Q: The target is a VRR-NUC domain-containing protein from Bacteroidales: MKKPRLTFDELVERANATKEKAKPRHIESHIQRNCFYWFGLQYPHLRPLFFAVPNGGGRNKREAGILKAEGVTAGVADAILLKPSGGYASLCVEFKTKKGSQRQTQKEWQKAAEANGNKYVIVRSFDDFKREITEYLGAV

The starting design is a 66-residue minibinder: DKKIKLSDSKLLKELKKAIEEADGDNAKAFFEIDKVAKKAGNLSDEEEEFVYNLMDVVYEEYEKEQ

Where do they meet?

A: Binder helix 1 covers target Phe8, helix 2 meets target Trp38, Leu41 and Lys130, and helix 3 lies against target Leu11, Ala15, His30 and Phe126. All structures and outcomes here are computed, with no affinity measurements behind them. Each variant mutates the reference, the best binder so far.

Q: Which way do Glu48 to Asn and Glu61 to Arg shift affinity?

A: Neither way; predicted affinity is about unchanged. Position 48 makes no steady contact. Arg61 trades a salt bridge with target Arg14 for a hydrogen bond to the backbone of target Pro4, perhaps offsetting the newly adjacent positive charges.

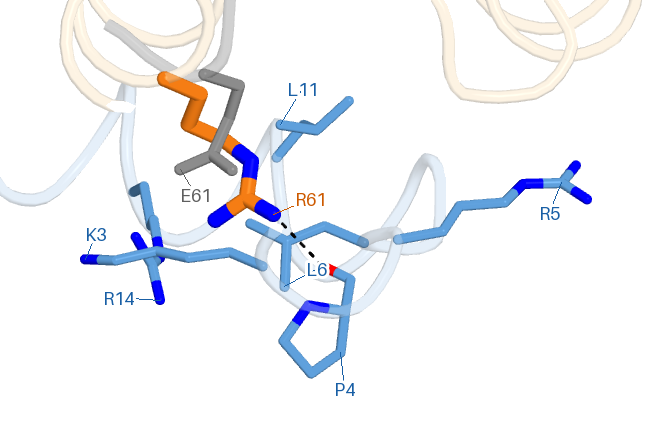
Glu61 to Arg, old side chain gray and new orange, with target residues including Pro4, Leu6 and Arg14 in blue. Dashes in these pictures mark polar contacts in a single prediction; the text counts only contacts that most of the models share.

Q: Is the binder improved by Ile19 to Met with Glu48 to Val?

A: It appears not; modelled binding stays level. Met19 keeps target Phe8 but loses target Leu11, and position 48 still has no steady partner.

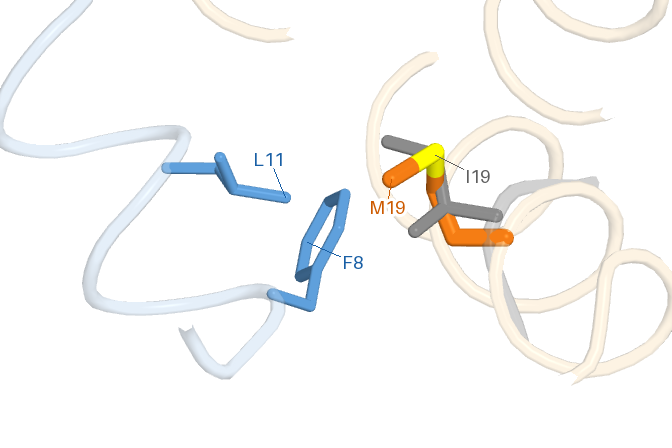
Ile19 to Met, with target Phe8 and Leu11.

Q: Does the variant with Ile19 to Leu and Tyr59 to Phe lose affinity?

A: No, predicted affinity is preserved. Leu19 and Phe59 keep target Phe8 and Tyr37, respectively, while releasing target Leu11 and Leu41, so those two contacts seem dispensable.

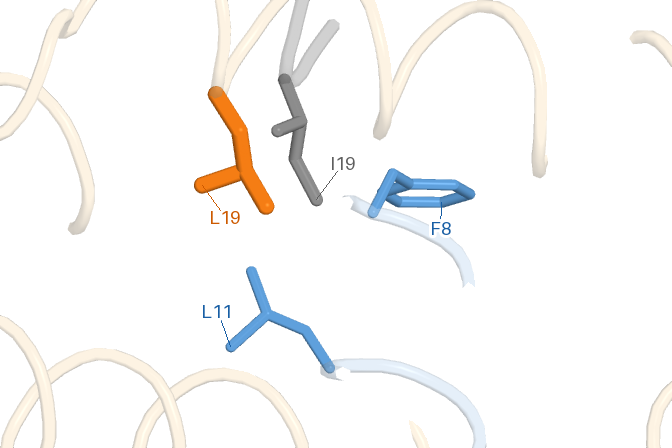
Ile19 to Leu, with target Phe8 and Leu11.

Q: How does binding shift, if at all, with Lys16 to Ala and Ile19 to Leu?

A: It isn't expected to shift. Leu19 again loses target Leu11, but both new residues, even the small alanine, rest against target Phe8.

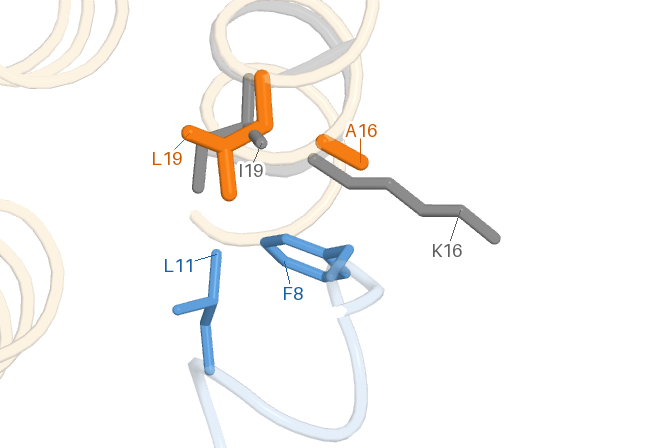
Lys16 to Ala and Ile19 to Leu, with target Phe8 and Leu11.

Q: Can Glu61 to Ser out-bind the reference?

A: No, the prediction is a tie. Serine only grazes target Leu6 and gives up the salt bridge with target Arg14. A new bridge from binder Asp23 to target Arg5, also present in the Arg61 variant, may compensate.

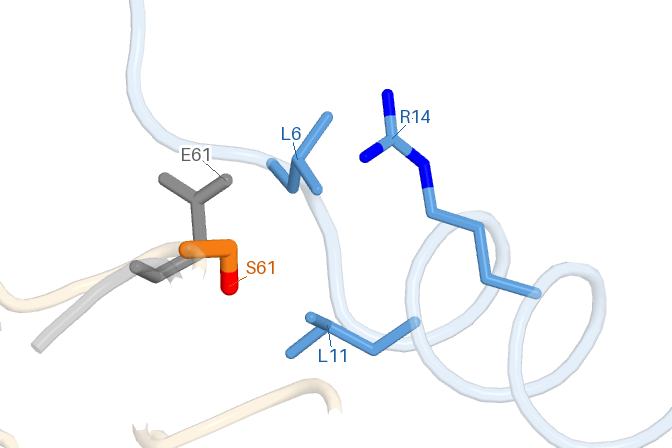
Glu61 to Ser, with target Leu6, Leu11 and Arg14.

Q: Is binding preserved with Lys38 to Asn and Glu46 to Gln?

A: Yes, predicted binding is essentially preserved. Asn38, like the lysine, only brushes target Asp127. Gln46 loses a salt bridge with target Lys19, apparently at little cost.

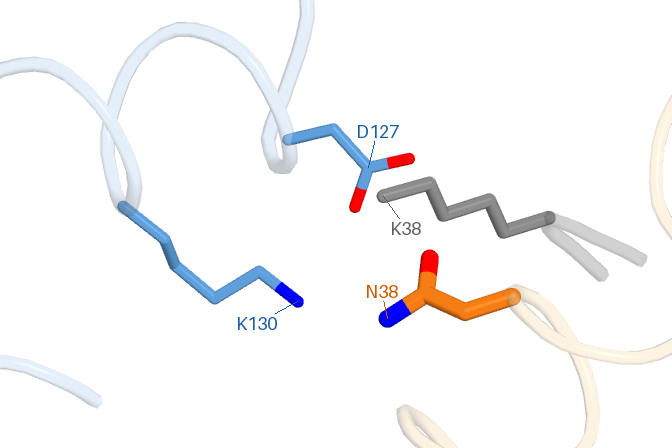
Lys38 to Asn, with target Asp127 and Lys130.

Q: In which direction does Lys64 to Tyr move affinity?

A: Neither; computed affinity stays about the same. The mutation removes a positive charge near target Arg14, and tyrosine merely skims target Arg5. Any repulsion relieved is probably small.

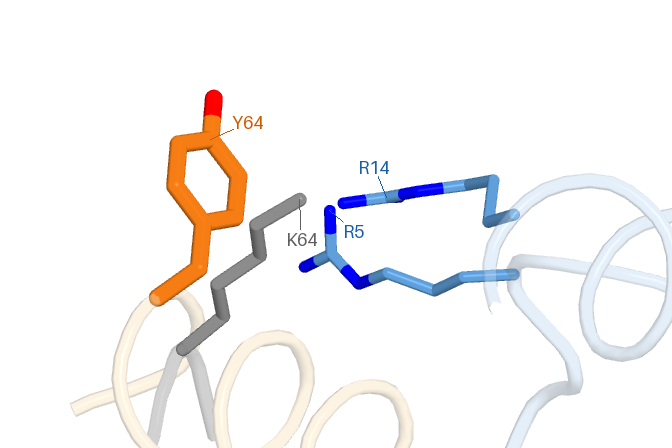
Lys64 to Tyr, with target Arg5 and Arg14.

Q: Do Asp45 to Ile and Tyr62 to Glu improve the binder?

A: It appears not; predicted binding worsens. In the reference, Tyr62 leans on target Leu41 and Asp45 has no steady contact. A charge may suit that leucine poorly, but the variant cannot be placed reliably, so contacts cannot settle the cause.

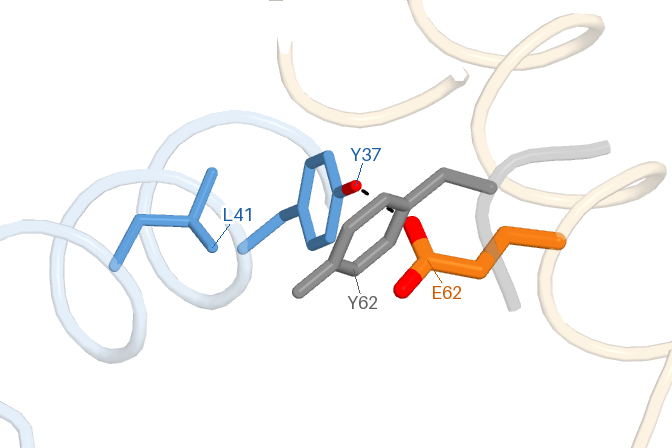
Tyr62 to Glu, with target Tyr37 and Leu41.

Q: Does the variant with Tyr52 to Phe and Asp56 to Glu lose affinity?

A: No, it gains greatly in predicted affinity and replaces the starting design as the reference. Phe52 keeps target His30, Ile31 and Asn34, adding target Phe126 and a backbone hydrogen bond to that asparagine. Glu56 retains the salt bridge with target Arg33 and adds hydrogen bonds to target His30 and Tyr37. Shedding the hydroxyl may suit a largely nonpolar spot, while the longer acid reaches further, but neither mutation can be credited alone.

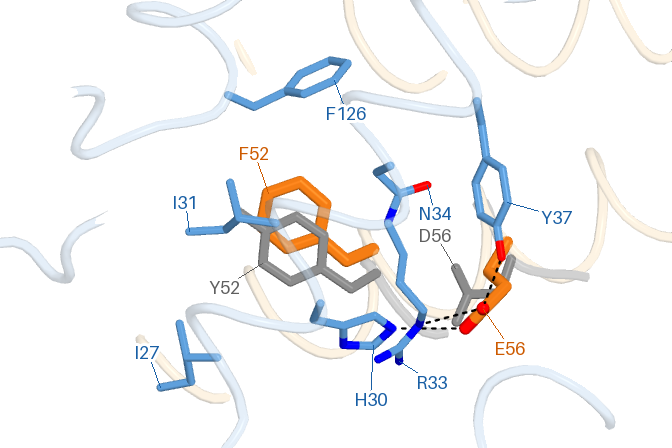
Tyr52 to Phe and Asp56 to Glu, with target residues including His30, Arg33, Tyr37 and Phe126.

Q: How does binding shift, if at all, with Phe31 to Ile?

A: It shifts downward in the prediction. Phe31 sits against target Trp38 and Leu41, whereas isoleucine hardly reaches target Trp38 and Gln42. The shorter, branched side chain probably cannot replace the ring's broad surface.

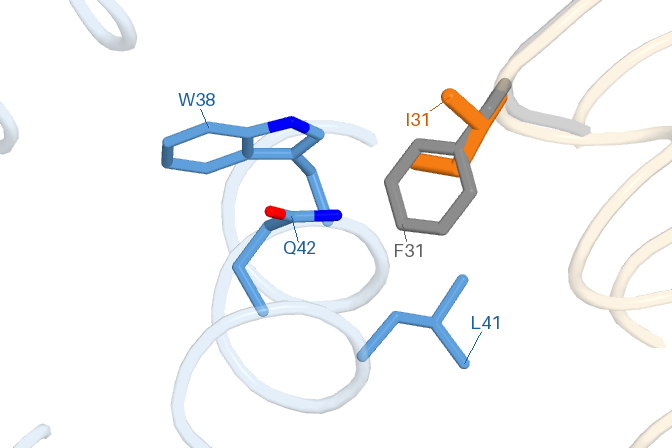
Phe31 to Ile, with target Trp38, Leu41 and Gln42.

Q: Can Phe52 to Trp with Asn53 to Ser out-bind the reference?

A: No, it ties in modelled binding. Trp52 keeps the phenylalanine's contacts, suggesting room for a larger ring. Ser53 loses hydrogen bonds to target Ala15 and His30, while binder Glu48 gains a salt bridge with target Lys98.

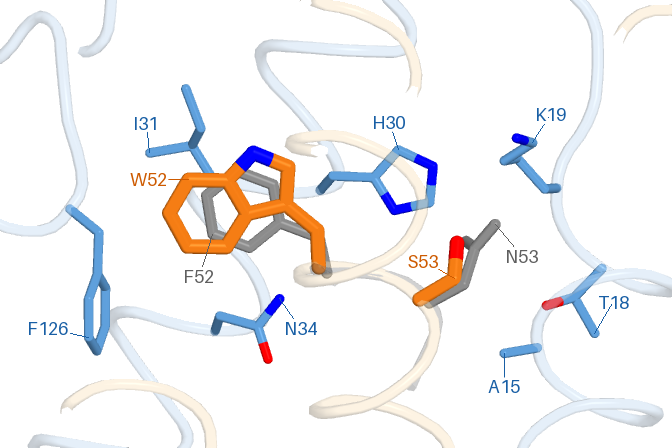
Phe52 to Trp and Asn53 to Ser, with target residues including Ala15, His30 and Phe126.

Q: Is binding preserved with Ile19 to Phe and Phe52 to Glu?

A: No, predicted binding is sharply reduced. Phe19 keeps target Phe8 and Leu11, but Glu52 no longer packs against target Ile31, Asn34 or Phe126. A charge in that largely nonpolar spot is the likelier cause, though the mutations come together.

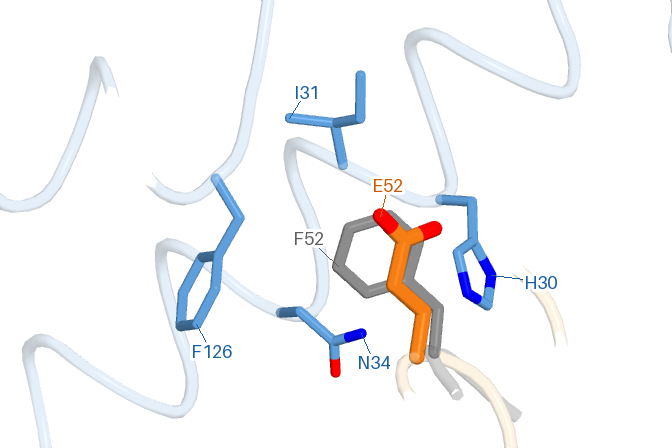
Phe52 to Glu, with target His30, Ile31, Asn34 and Phe126.

Q: Which way does Lys16 to Ala alone shift affinity?

A: Neither way; affinity is expected to hold. Alanine still touches target Phe8, so lysine's length and charge seem unnecessary.

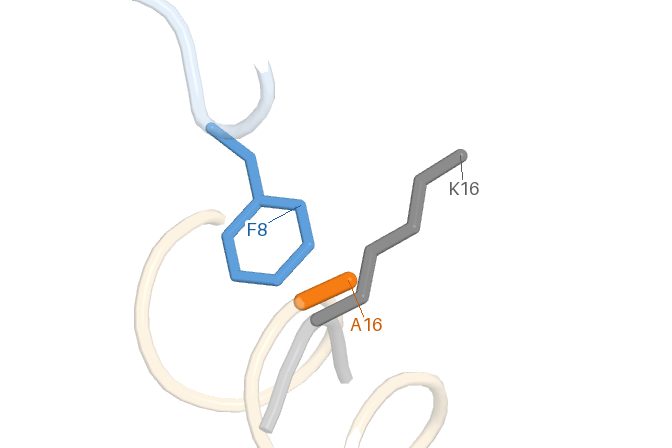
Lys16 to Ala, with target Phe8.

Q: Is the binder improved by Glu49 to Leu?

A: It appears so; predicted binding strengthens, and this becomes the reference. Glu49 scarcely meets target His30, whereas leucine nestles against target Lys21, Ala22 and His30. A nonpolar side chain probably covers this patch without the cost of stripping water from a charge.

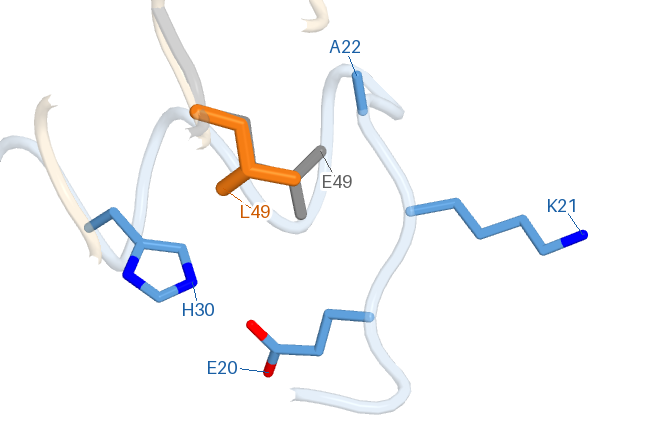
Glu49 to Leu, with target Glu20, Lys21, Ala22 and His30.

Q: Does the variant with Ile4 to Phe and Lys38 to Asp lose affinity?

A: Yes, the predicted loss is large. Position 4 has no steady contact either way. Lys38 lies against target Asp127 in the reference, so aspartate brings two negative charges together. That repulsion may outweigh its new salt bridge with target Lys130.

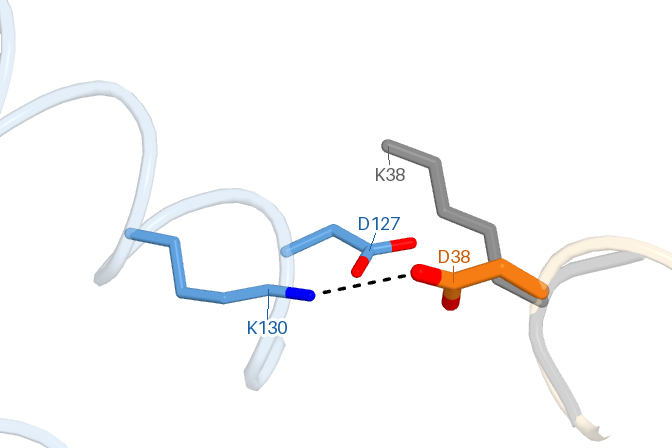
Lys38 to Asp, with target Asp127 and Lys130.

Q: How does binding shift, if at all, with Ile4 to Phe and Ile19 to Val?

A: Computed binding doesn't shift appreciably. Phe4 grazes target Asn16, and Val19 keeps target Phe8 while losing target Leu11. Tolerance of Phe4 here points to Asp38 as the previous variant's problem.

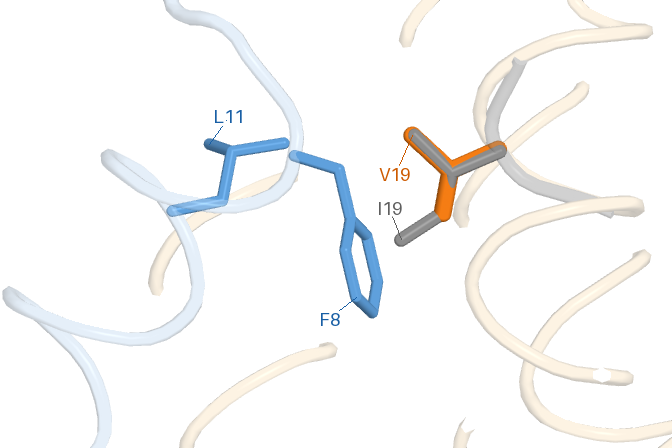
Ile19 to Val, with target Phe8 and Leu11.

Q: Can Met55 to Ser out-bind the reference?

A: No, it is predicted to fall short. Methionine rests on target Phe126, while serine only brushes target His30. The binder shifts, with its Phe30 leaving target Tyr37, which suggests that the long nonpolar side chain helps seat it.

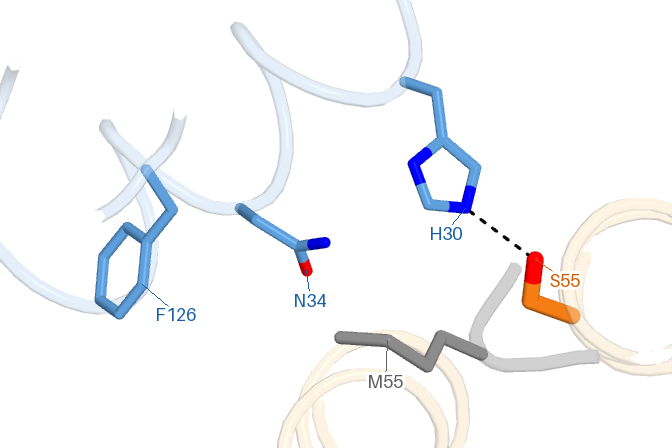
Met55 to Ser, with target His30, Asn34 and Phe126.

Q: Is binding preserved with Lys16 to Arg and Ile19 to Val?

A: Yes, modelled binding is essentially preserved. Both residues still touch target Phe8. Arg16 adds a salt bridge with target Asp9 and Val19 loses target Leu11, with no clear net effect.

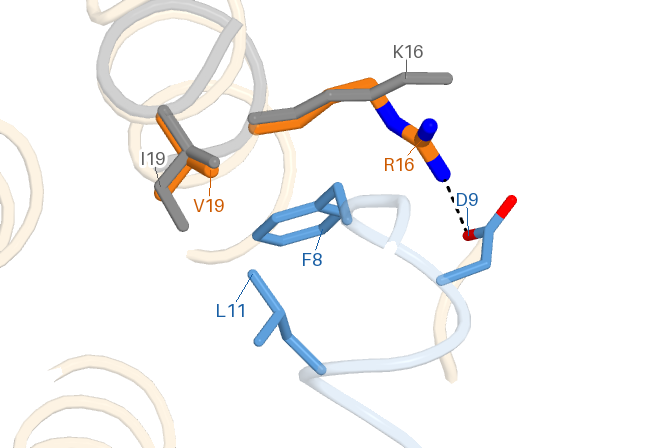
Lys16 to Arg and Ile19 to Val, with target Phe8, Asp9 and Leu11.

Q: Which design is best overall?

A: The one carrying Glu49 to Leu, Tyr52 to Phe and Asp56 to Glu, predicted to bind far better than the start, with a confidently modelled interface: DKKIKLSDSKLLKELKKAIEEADGDNAKAFFEIDKVAKKAGNLSDEEELFVFNLMEVVYEEYEKEQ

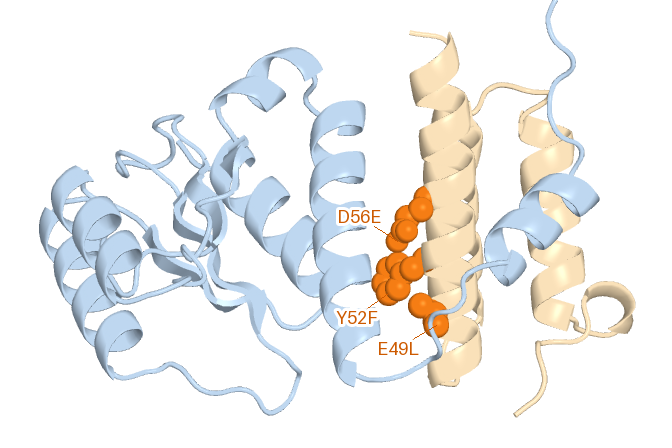
The final complex, target pale blue and binder pale orange, with side chains that differ from the start as orange spheres.

Q: What does this target want from a binder?

A: The predictions favor nonpolar packing: an aromatic ring at binder position 52 against target Ile31 and Phe126, methionine at 55 against that same phenylalanine, phenylalanine at 31 against target Trp38 and Leu41, and leucine at 49 against target Lys21, Ala22 and His30. Alongside binder Phe52, they favor glutamate at 56, paired with target Arg33. Binder positions 16, 19, 48, 61 and 64 appear more tolerant.

They argue against isoleucine at binder position 31 and serine at 55. Acids at 52, at 38 beside target Asp127, and less certainly at 62 also look best avoided, although that evidence comes from paired mutations.